Mutating a minibinder against ribosomal protein L29

Our target is the 50S ribosomal protein L29 from Rhizobiaceae.

The target sequence: MTEADLLREEIAELDAQIFRLKGSMNKGDNGVKLSKLAIITRLRDRCQRSLKALDRRNQEGAAA

The starting binder, an 84-residue minibinder: MSWLTEDDRQFIRDIIKLLELSSDTPETRYAIEVLRDILNGKSSRRSRRKNKRLLRRLRRRRRLNRRFANFYIFIIELIDAAEQ

This is the structural model for those sequences.
């Protein structure tokens, strides 16, 4: 499995967790869920930046 | 600790917090311990042994479970950088 494949899977998993957290916000104490949501969003954004950097390198390699 | 920017430190804190909020397993406890050692600037021979053990565990998991999505790419990068 390539690094790009791992990043795509990680982004998909983080997106699924974001969706589930948002759907469950109205059940009891949301403090932990809001903390997880903020963290997962930042990690997803970091994964996306890493994937874009890998895609750029792959495009440069293919052009050579 | 010259390689740790504030963005990198926040990233490490985010991973630690997420592991704490997730499941309490020997693997998550060990990863948290290693990441906290990195934040505290520990670079002893003991810390290097812990890092090598974590890297072996993460690499074994990737080989045994190719569909397992987690943060181990980033943990491996942080450990490799810390050991330079």
């Amino acid at each position: 499995m390539t690094e790009a494949d791992l990043l795509r899977e990680e982004i998909a998993e983080l997106d699924a967790q974001i969706f589930r957290l948002k759907g469950s916000m109205n059940k009891g104490d949301n403090g932990v869920k809001l903390s997880k949501l903020a963290i997962i969003t930042r990690l997803r954004d970091r994964c996306q930046r890493s994937l874009k950097a890998l895609d750029r390198r792959n495009q440069e390699g293919a052009a050579a | 600790m010259s390689w740790l920017t504030e963005d990198d430190r926040q990233f490490i804190r985010d991973i630690i917090k997420l592991l704490e909020l997730s499941s309490d397993t020997p693997e998550t406890r060990y990863a948290i311990e290693v990441l906290r050692d990195i934040l505290n600037g520990k670079s002893s021979r003991r810390s290097r042994r812990k890092n090598k053990r974590l890297l072996r565990r993460l690499r074994r998991r990737r080989r045994l479970n190719r569909r397992f999505a987690n943060f181990y790419i980033f943990i491996i990068e942080l450990i490799d950088a810390a050991e330079q």

Every structure here is computed, and every verdict on binding is a prediction from a modelled interface rather than a measurement.

We begin with K17N, in the binder's first helix. This variant shows essentially unchanged predicted binding. Neither the lysine version nor the asparagine version settles into a reliable position on the target, so we have no contacts to compare. The starting design remains the incumbent, our best so far.

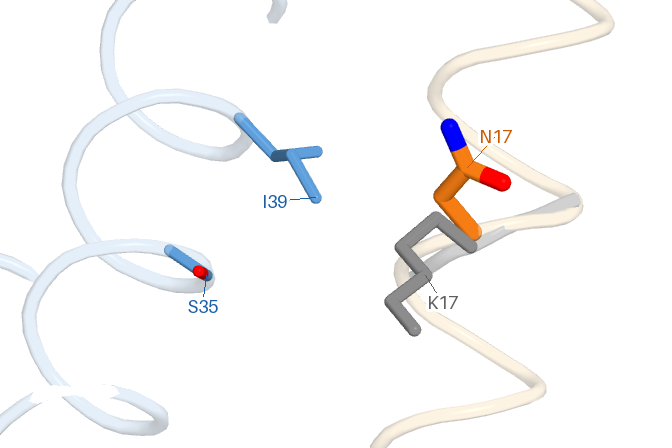
K17N near target S35 and I39, with the old side chain gray, the new one orange and target residues blue, as in all the close-ups. Here and below, any dashes link polar atoms that lie close in one sampled model; some don't hold up in repeat predictions, and the text doesn't count them.

If we put I73Y into the binder's fourth helix, the target is expected to find it much the same partner. Even with this larger, aromatic side chain, the placement stays uncertain, and we keep the incumbent.

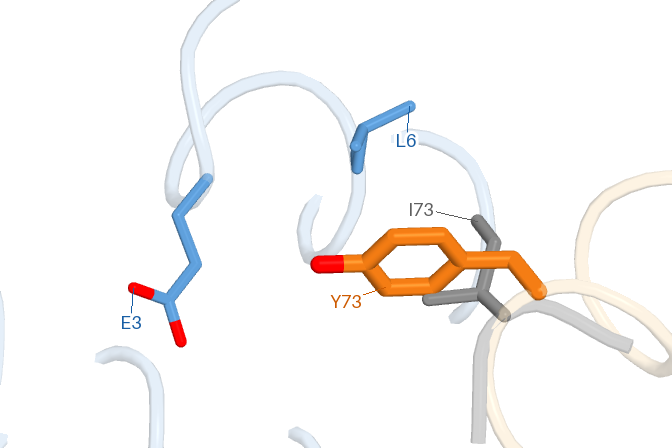
I73Y near target E3 and L6, with the old binder laid onto the new pose.

Now take F11W, K17V and L18Y in the first helix, with Y72D in the fourth. For this variant, the modelled interface binds worse. There is no dependable complex before or after, so contacts cannot tell us why, and we set all four mutations aside.

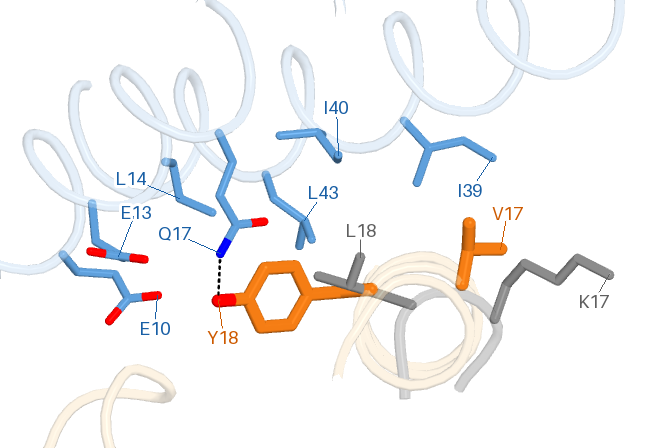
L18Y and K17V, with target E10, E13, L14, Q17, I39, I40 and L43.

Consider F74Y, in the fourth helix, and its predicted consequence for complex formation: a gain. We now have a credible arrangement, in which Y74 hydrogen-bonds to target R46. Tyrosine keeps the ring and adds a hydroxyl, a polar group that plausibly helps locate the binder. This variant becomes the incumbent.

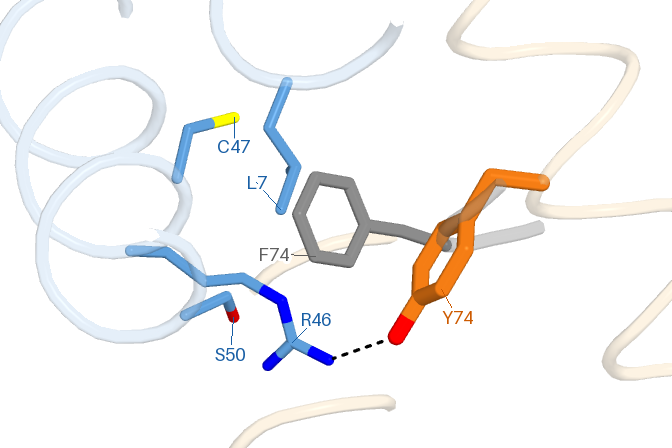
F74Y, with target L7, R46, C47 and S50.

What T5S in a loop and F71R in the fourth helix produce is weaker predicted binding. Binder T5 has no consistent contact, whereas F71 rests against target E10, L14 and L43. After the change, the complex is no longer well defined. We may suspect the loss of that ring, but the mutations arrive together, and neither is kept.

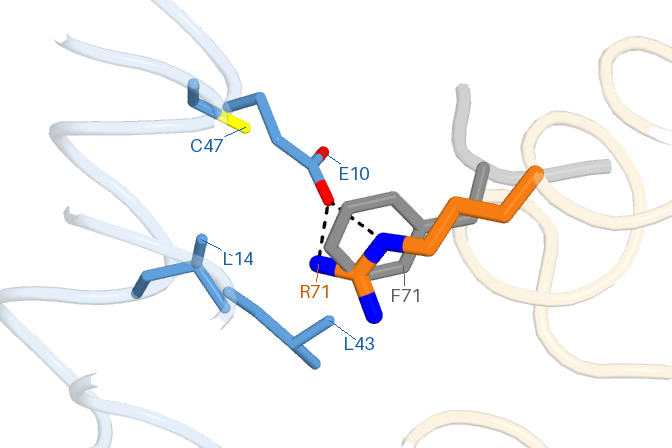
F71R, with target E10, L14, L43 and C47.

In the modelled complex, a variant with F11M and L21Q, both in the first helix, binds far less favorably than the incumbent. Binder F11 lies against target L43 and R46, and L21 against target S35 and K36. With a flexible methionine and a polar glutamine in their places, the binder has no clear seat. We cannot divide the blame, and we drop both.

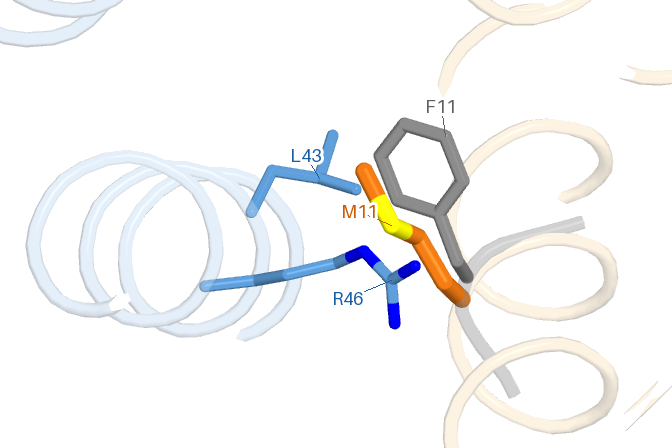
F11M near target L43 and R46, with the variant laid onto the earlier design's pose.

Next come K17E in the first helix and R67M in the fourth. This variant shows improved predicted binding. Binder position 17 touches target I39 either way. Binder R67 contacts target E13 and Q17, forming a salt bridge with E13, but it also sits near the like charge of target R20. Methionine gives up the bridge, keeps the packing and reaches target L14, while binder N70 picks up target L6. Less repulsion and more nonpolar contact could explain the gain, though neither mutation is isolated. We carry both forward.

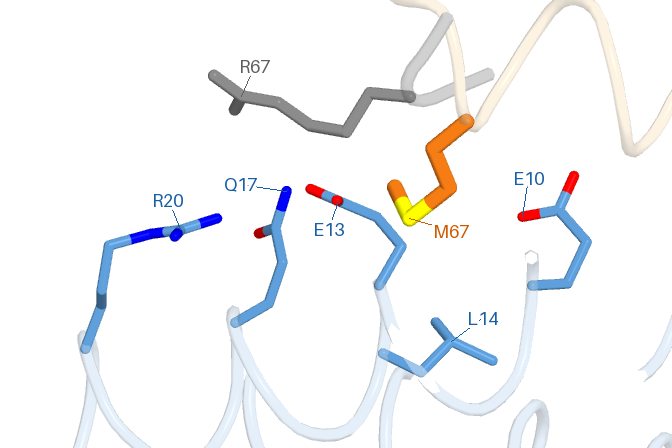
R67M, with target E10, E13, L14, Q17 and R20.

If we build D7E, E17D, L18F and L21I into the first helix, the target is predicted to find a much looser partner. In the incumbent, D7 forms salt bridges with target R46 and R49 and a backbone hydrogen bond to R46. Binder E17 meets target I39, L18 meets target K36 and I40, and L21 also meets K36. The variant cannot be placed with confidence. Each swap keeps charge or hydrophobicity, so length and shape probably matter somewhere in this set. The incumbent stays.

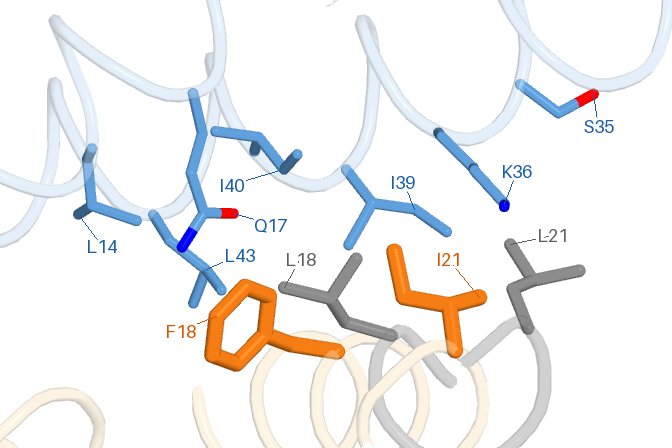
L18F and L21I, with target L14, Q17, S35, K36, I39, I40 and L43.

For F71R on its own, the modelled interface binds far worse. Binder F71 covers target E10, L14 and L43, with a backbone hydrogen bond to E10, and with arginine the defined complex disappears. In this arrangement the ring lies against two leucines, where a charged group is presumably a poor substitute. We keep F71.

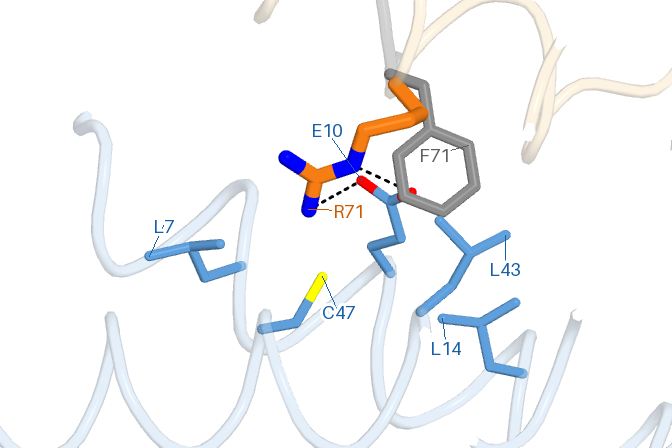
F71R, with target L7, E10, L14, L43 and C47.

Take M67S, and its computed effect on the complex: a large loss. Binder M67 stretches across target E13, L14 and Q17, and the serine variant finds no reliable position. Serine is probably too short to cover that surface, so methionine stays.

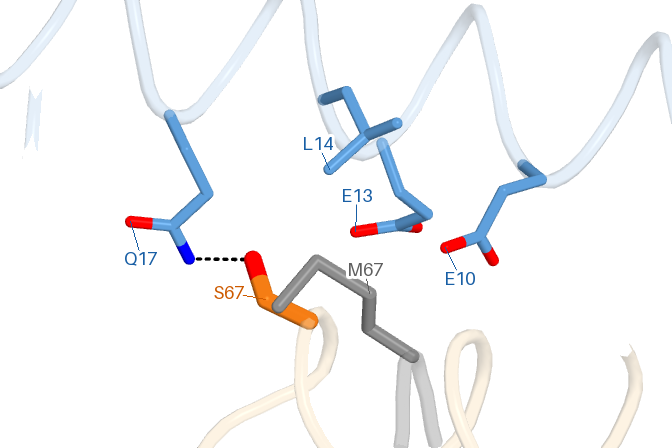
M67S, with target E10, E13, L14 and Q17.

What L21E produces is much weaker predicted binding. Binder L21 leans on target K36, and you might expect glutamate to pair with that lysine. Instead, the placement becomes uncertain. Perhaps the charge fits poorly in these surroundings, but the contacts do not settle it. The incumbent stands.

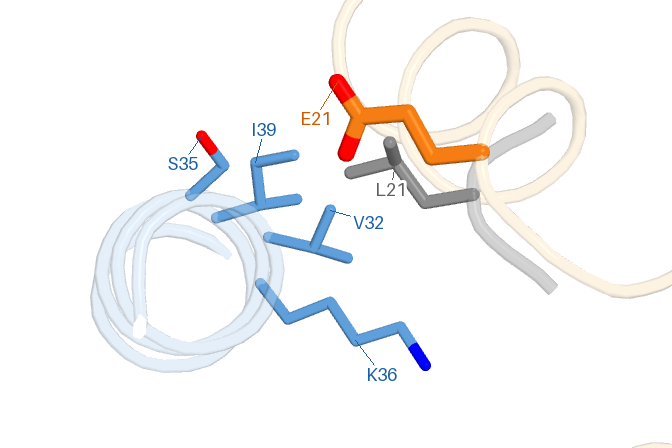
L21E near target V32, S35, K36 and I39, with the variant laid onto the earlier design's pose.

In the modelled complex, F11H in the first helix with L78K in the fourth binds more favorably than the incumbent. Binder H11 keeps phenylalanine's packing on target L43 and R46 and adds a hydrogen bond to R46. Binder position 78 only grazes the target, at R46 before and E3 after.

Around them, the polar contacts reorganize. Binder D7 loses its bonds to target R46 and R49, but binder D14 gains a salt bridge to target R46, binder E17 gains one to target R42, and binder Y74 hydrogen-bonds to target E3. A polar ring seems well suited to a spot between leucine and arginine, although the credit belongs to the pair. This is our new incumbent.

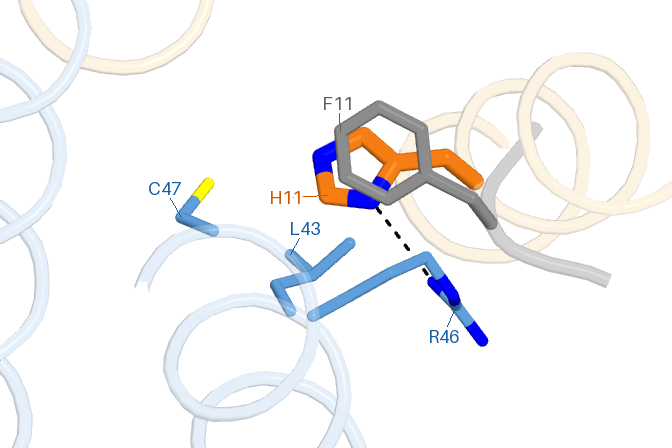
F11H, with target L43, R46 and C47.

Now R63Q, in a loop, comes with Y74E. This variant shows reduced predicted binding. Binder R63 makes a backbone hydrogen bond to target Q17 and lies against target R20, despite their like charges; glutamine makes no lasting contact. Binder Y74 covers target E3, L6 and L7, whereas glutamate keeps only L6 and loses the hydrogen bond to E3, which may repel it. New contacts from binder D7 to target R46 and binder H11 to target E10 apparently do not compensate. We keep neither mutation.

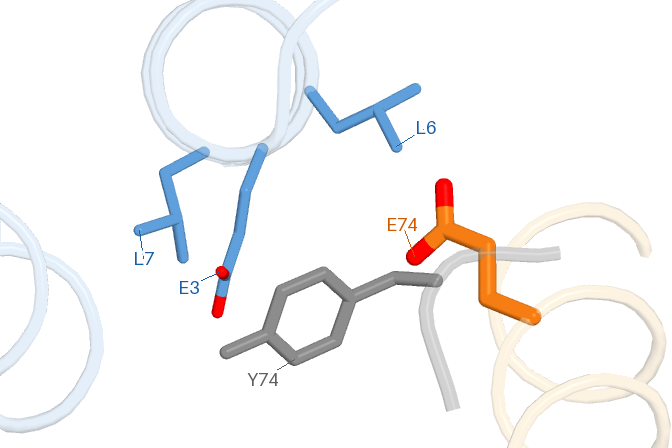
Y74E, with target E3, L6 and L7.

If we introduce L18P, the target is expected to find a far looser partner. Binder L18 nestles against target K36 and I40, and with proline no convincing complex forms. Proline removes the leucine's reach and lacks the backbone amide hydrogen a helix needs, so it probably disturbs both packing and helix. Leucine stays.

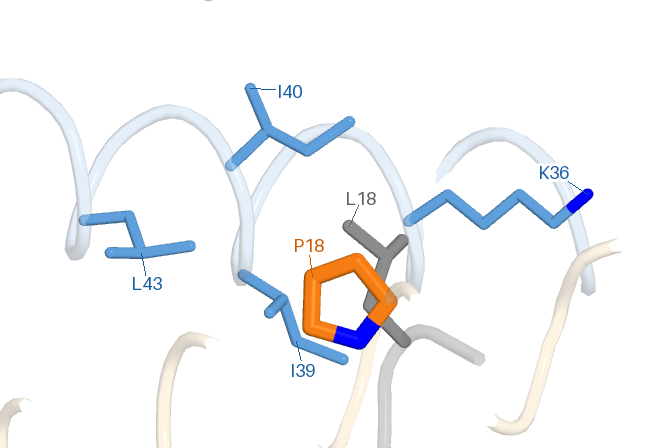
L18P, with target K36, I39, I40 and L43.

For R63I alone, the modelled interface binds worse. Like glutamine, isoleucine loses the binder loop's hold on target Q17 and R20. That suggests arginine's contacts outweigh its repulsion here, and that R63Q may account for some of the earlier loss. We retain R63.

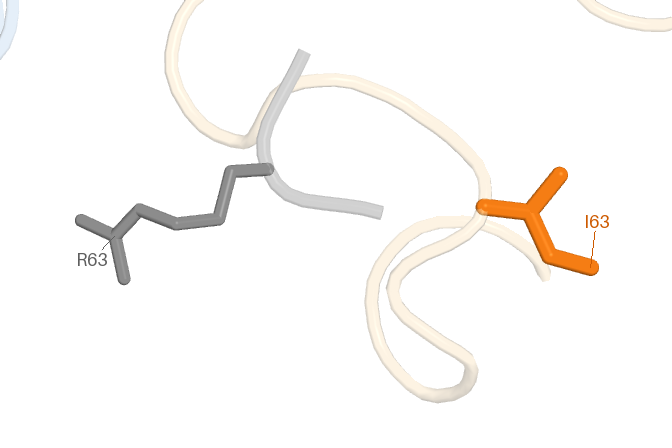
R63I, with the old binder laid onto the new pose and no target residue close enough to draw.

Consider D14G in the first helix with N70Q in the fourth, and their predicted consequence: a large loss. Binder D14 forms salt bridges with target R42 and R46 and packs against target L43. Glycine merely brushes target I39, R42 and L43, and binder H11 loses its hydrogen bond to R46. Binder Q70 does hydrogen-bond to target E9, which N70 hardly reaches, and binder D7 regains a bridge to R46. The missing aspartate is the likelier culprit, particularly as glycine also tends to loosen helices. Both mutations are dropped.

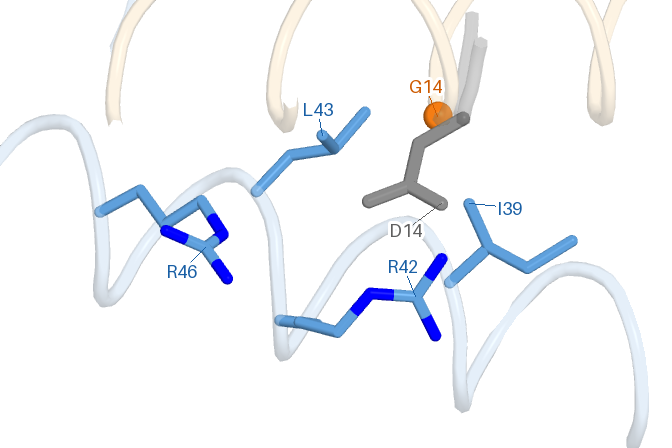
D14G, with target I39, R42, L43 and R46.

What D14T and Y74G produce is much weaker predicted binding. Binder T14 keeps the contact with target L43 but neither salt bridge, and G74 scarcely reaches target L6, abandoning E3 and L7. Binder D7 again bonds to target R46, while binder H11 switches its hydrogen bond from R46 to target E10. Both variants lacking D14 fare badly, which suggests its charge matters, though each has a second mutation. The incumbent holds.

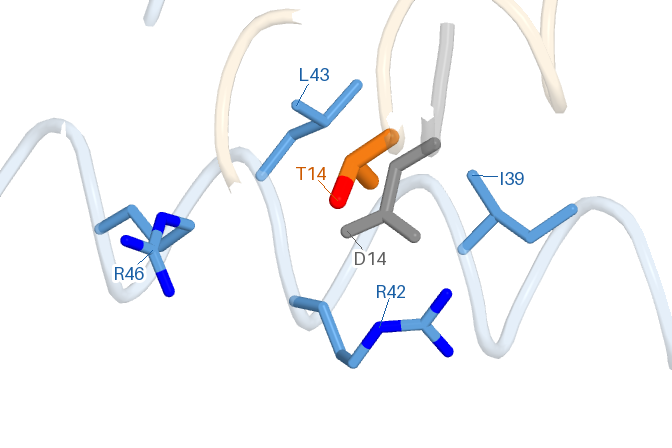
D14T, with target I39, R42, L43 and R46.

In the modelled complex, D7N, I15L and L21S in the first helix, together with F71R, bind more favorably than the incumbent. Binder N7 sits more fully against target R46, L15 keeps isoleucine's contact with target L43, and S21 largely withdraws from target S35 and K36. Binder R71 packs against target L6 and forms a salt bridge with target E10. Binder H11 also bonds to E10 and binder L18 reaches L43, although binder Y74 loses its hydrogen bond to target E3.

Why is R71 acceptable now? In the incumbent of this round, F71 only skims target E10 and has already left target L14 and L43, so there is probably little packing to sacrifice. We cannot credit any one mutation, and all four go forward.

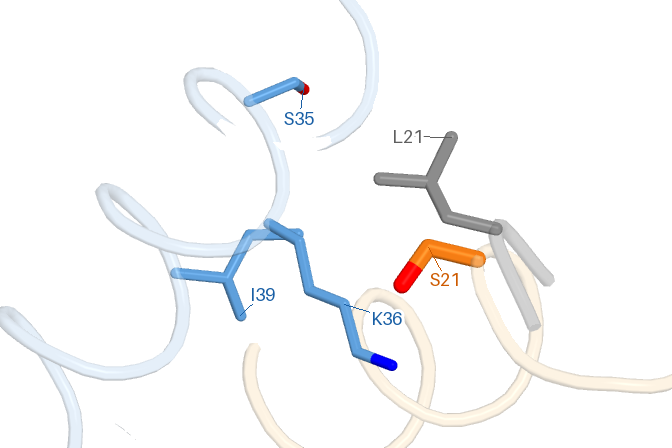
L21S, with target S35, K36 and I39.

Then we try Q10R in the first helix with R71L. This variant shows sharply reduced predicted binding. Binder Q10 rests on target R46, while R10 hardly touches it, perhaps through charge repulsion. Binder L71 touches target E10 but cannot form the salt bridge, and it leaves target L6. Binder H11 loses its bond to E10 and binder L18 loses target L43, though binder Y74 gains target L7. Either mutation could be responsible, and we keep neither.

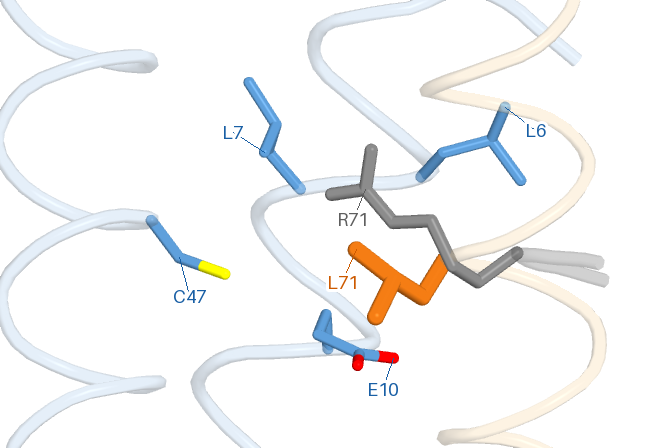
R71L, with target L6, L7, E10 and C47.

Our best design, then, carries D7N, F11H, I15L, K17E, L21S, R67M, F71R, F74Y and L78K. It is predicted to bind far better than the start, through a confidently modelled interface.

Its sequence: MSWLTENDRQHIRDLIELLESSSDTPETRYAIEVLRDILNGKSSRRSRRKNKRLLRRLRRRRRLNRMFANRYIYIIEKIDAAEQ

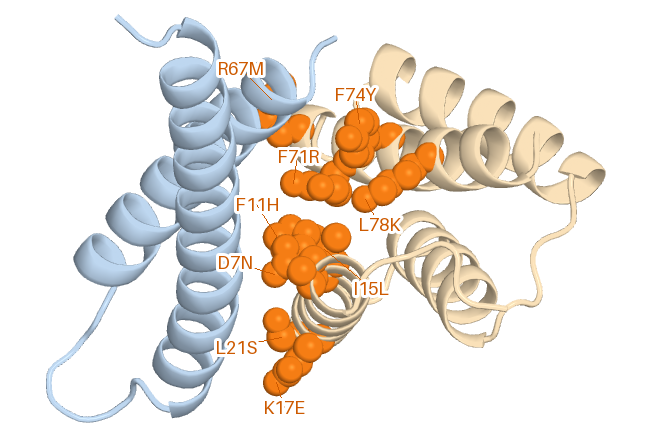
The whole final complex, with the target pale blue, the binder pale orange and the side chains that differ from the start as orange spheres.

So what does this target want? Along the binder's first helix, the predictions favor acids at D14 and E17, which pair with target R42, with D14 also reaching R46. They favor a polar ring at H11, which packs on target L43 and hydrogen-bonds to target E10 and R46. Neutral binder N7 and Q10 rest against R46, while leucines at binder positions 15 and 18 cover the nonpolar patch of target I40 and L43.

Along the fourth helix, the predictions favor binder R66 and R71 opposite target E9 and E10, a long methionine at 67 across target E9 and E13, and aromatic rings at 68 against target L14 and at 74 against target E3 and L6. In the preceding loop, binder N65 hydrogen-bonds to target E13.

The predictions argue against proline at binder position 18, glutamate at 21, serine at 67 and isoleucine at 63, and, less directly, against removing the acid at 14 or the ring at 74. And they favor judging position 71 in context: phenylalanine while it lies against the target's leucines, and arginine once it can pair with target E10.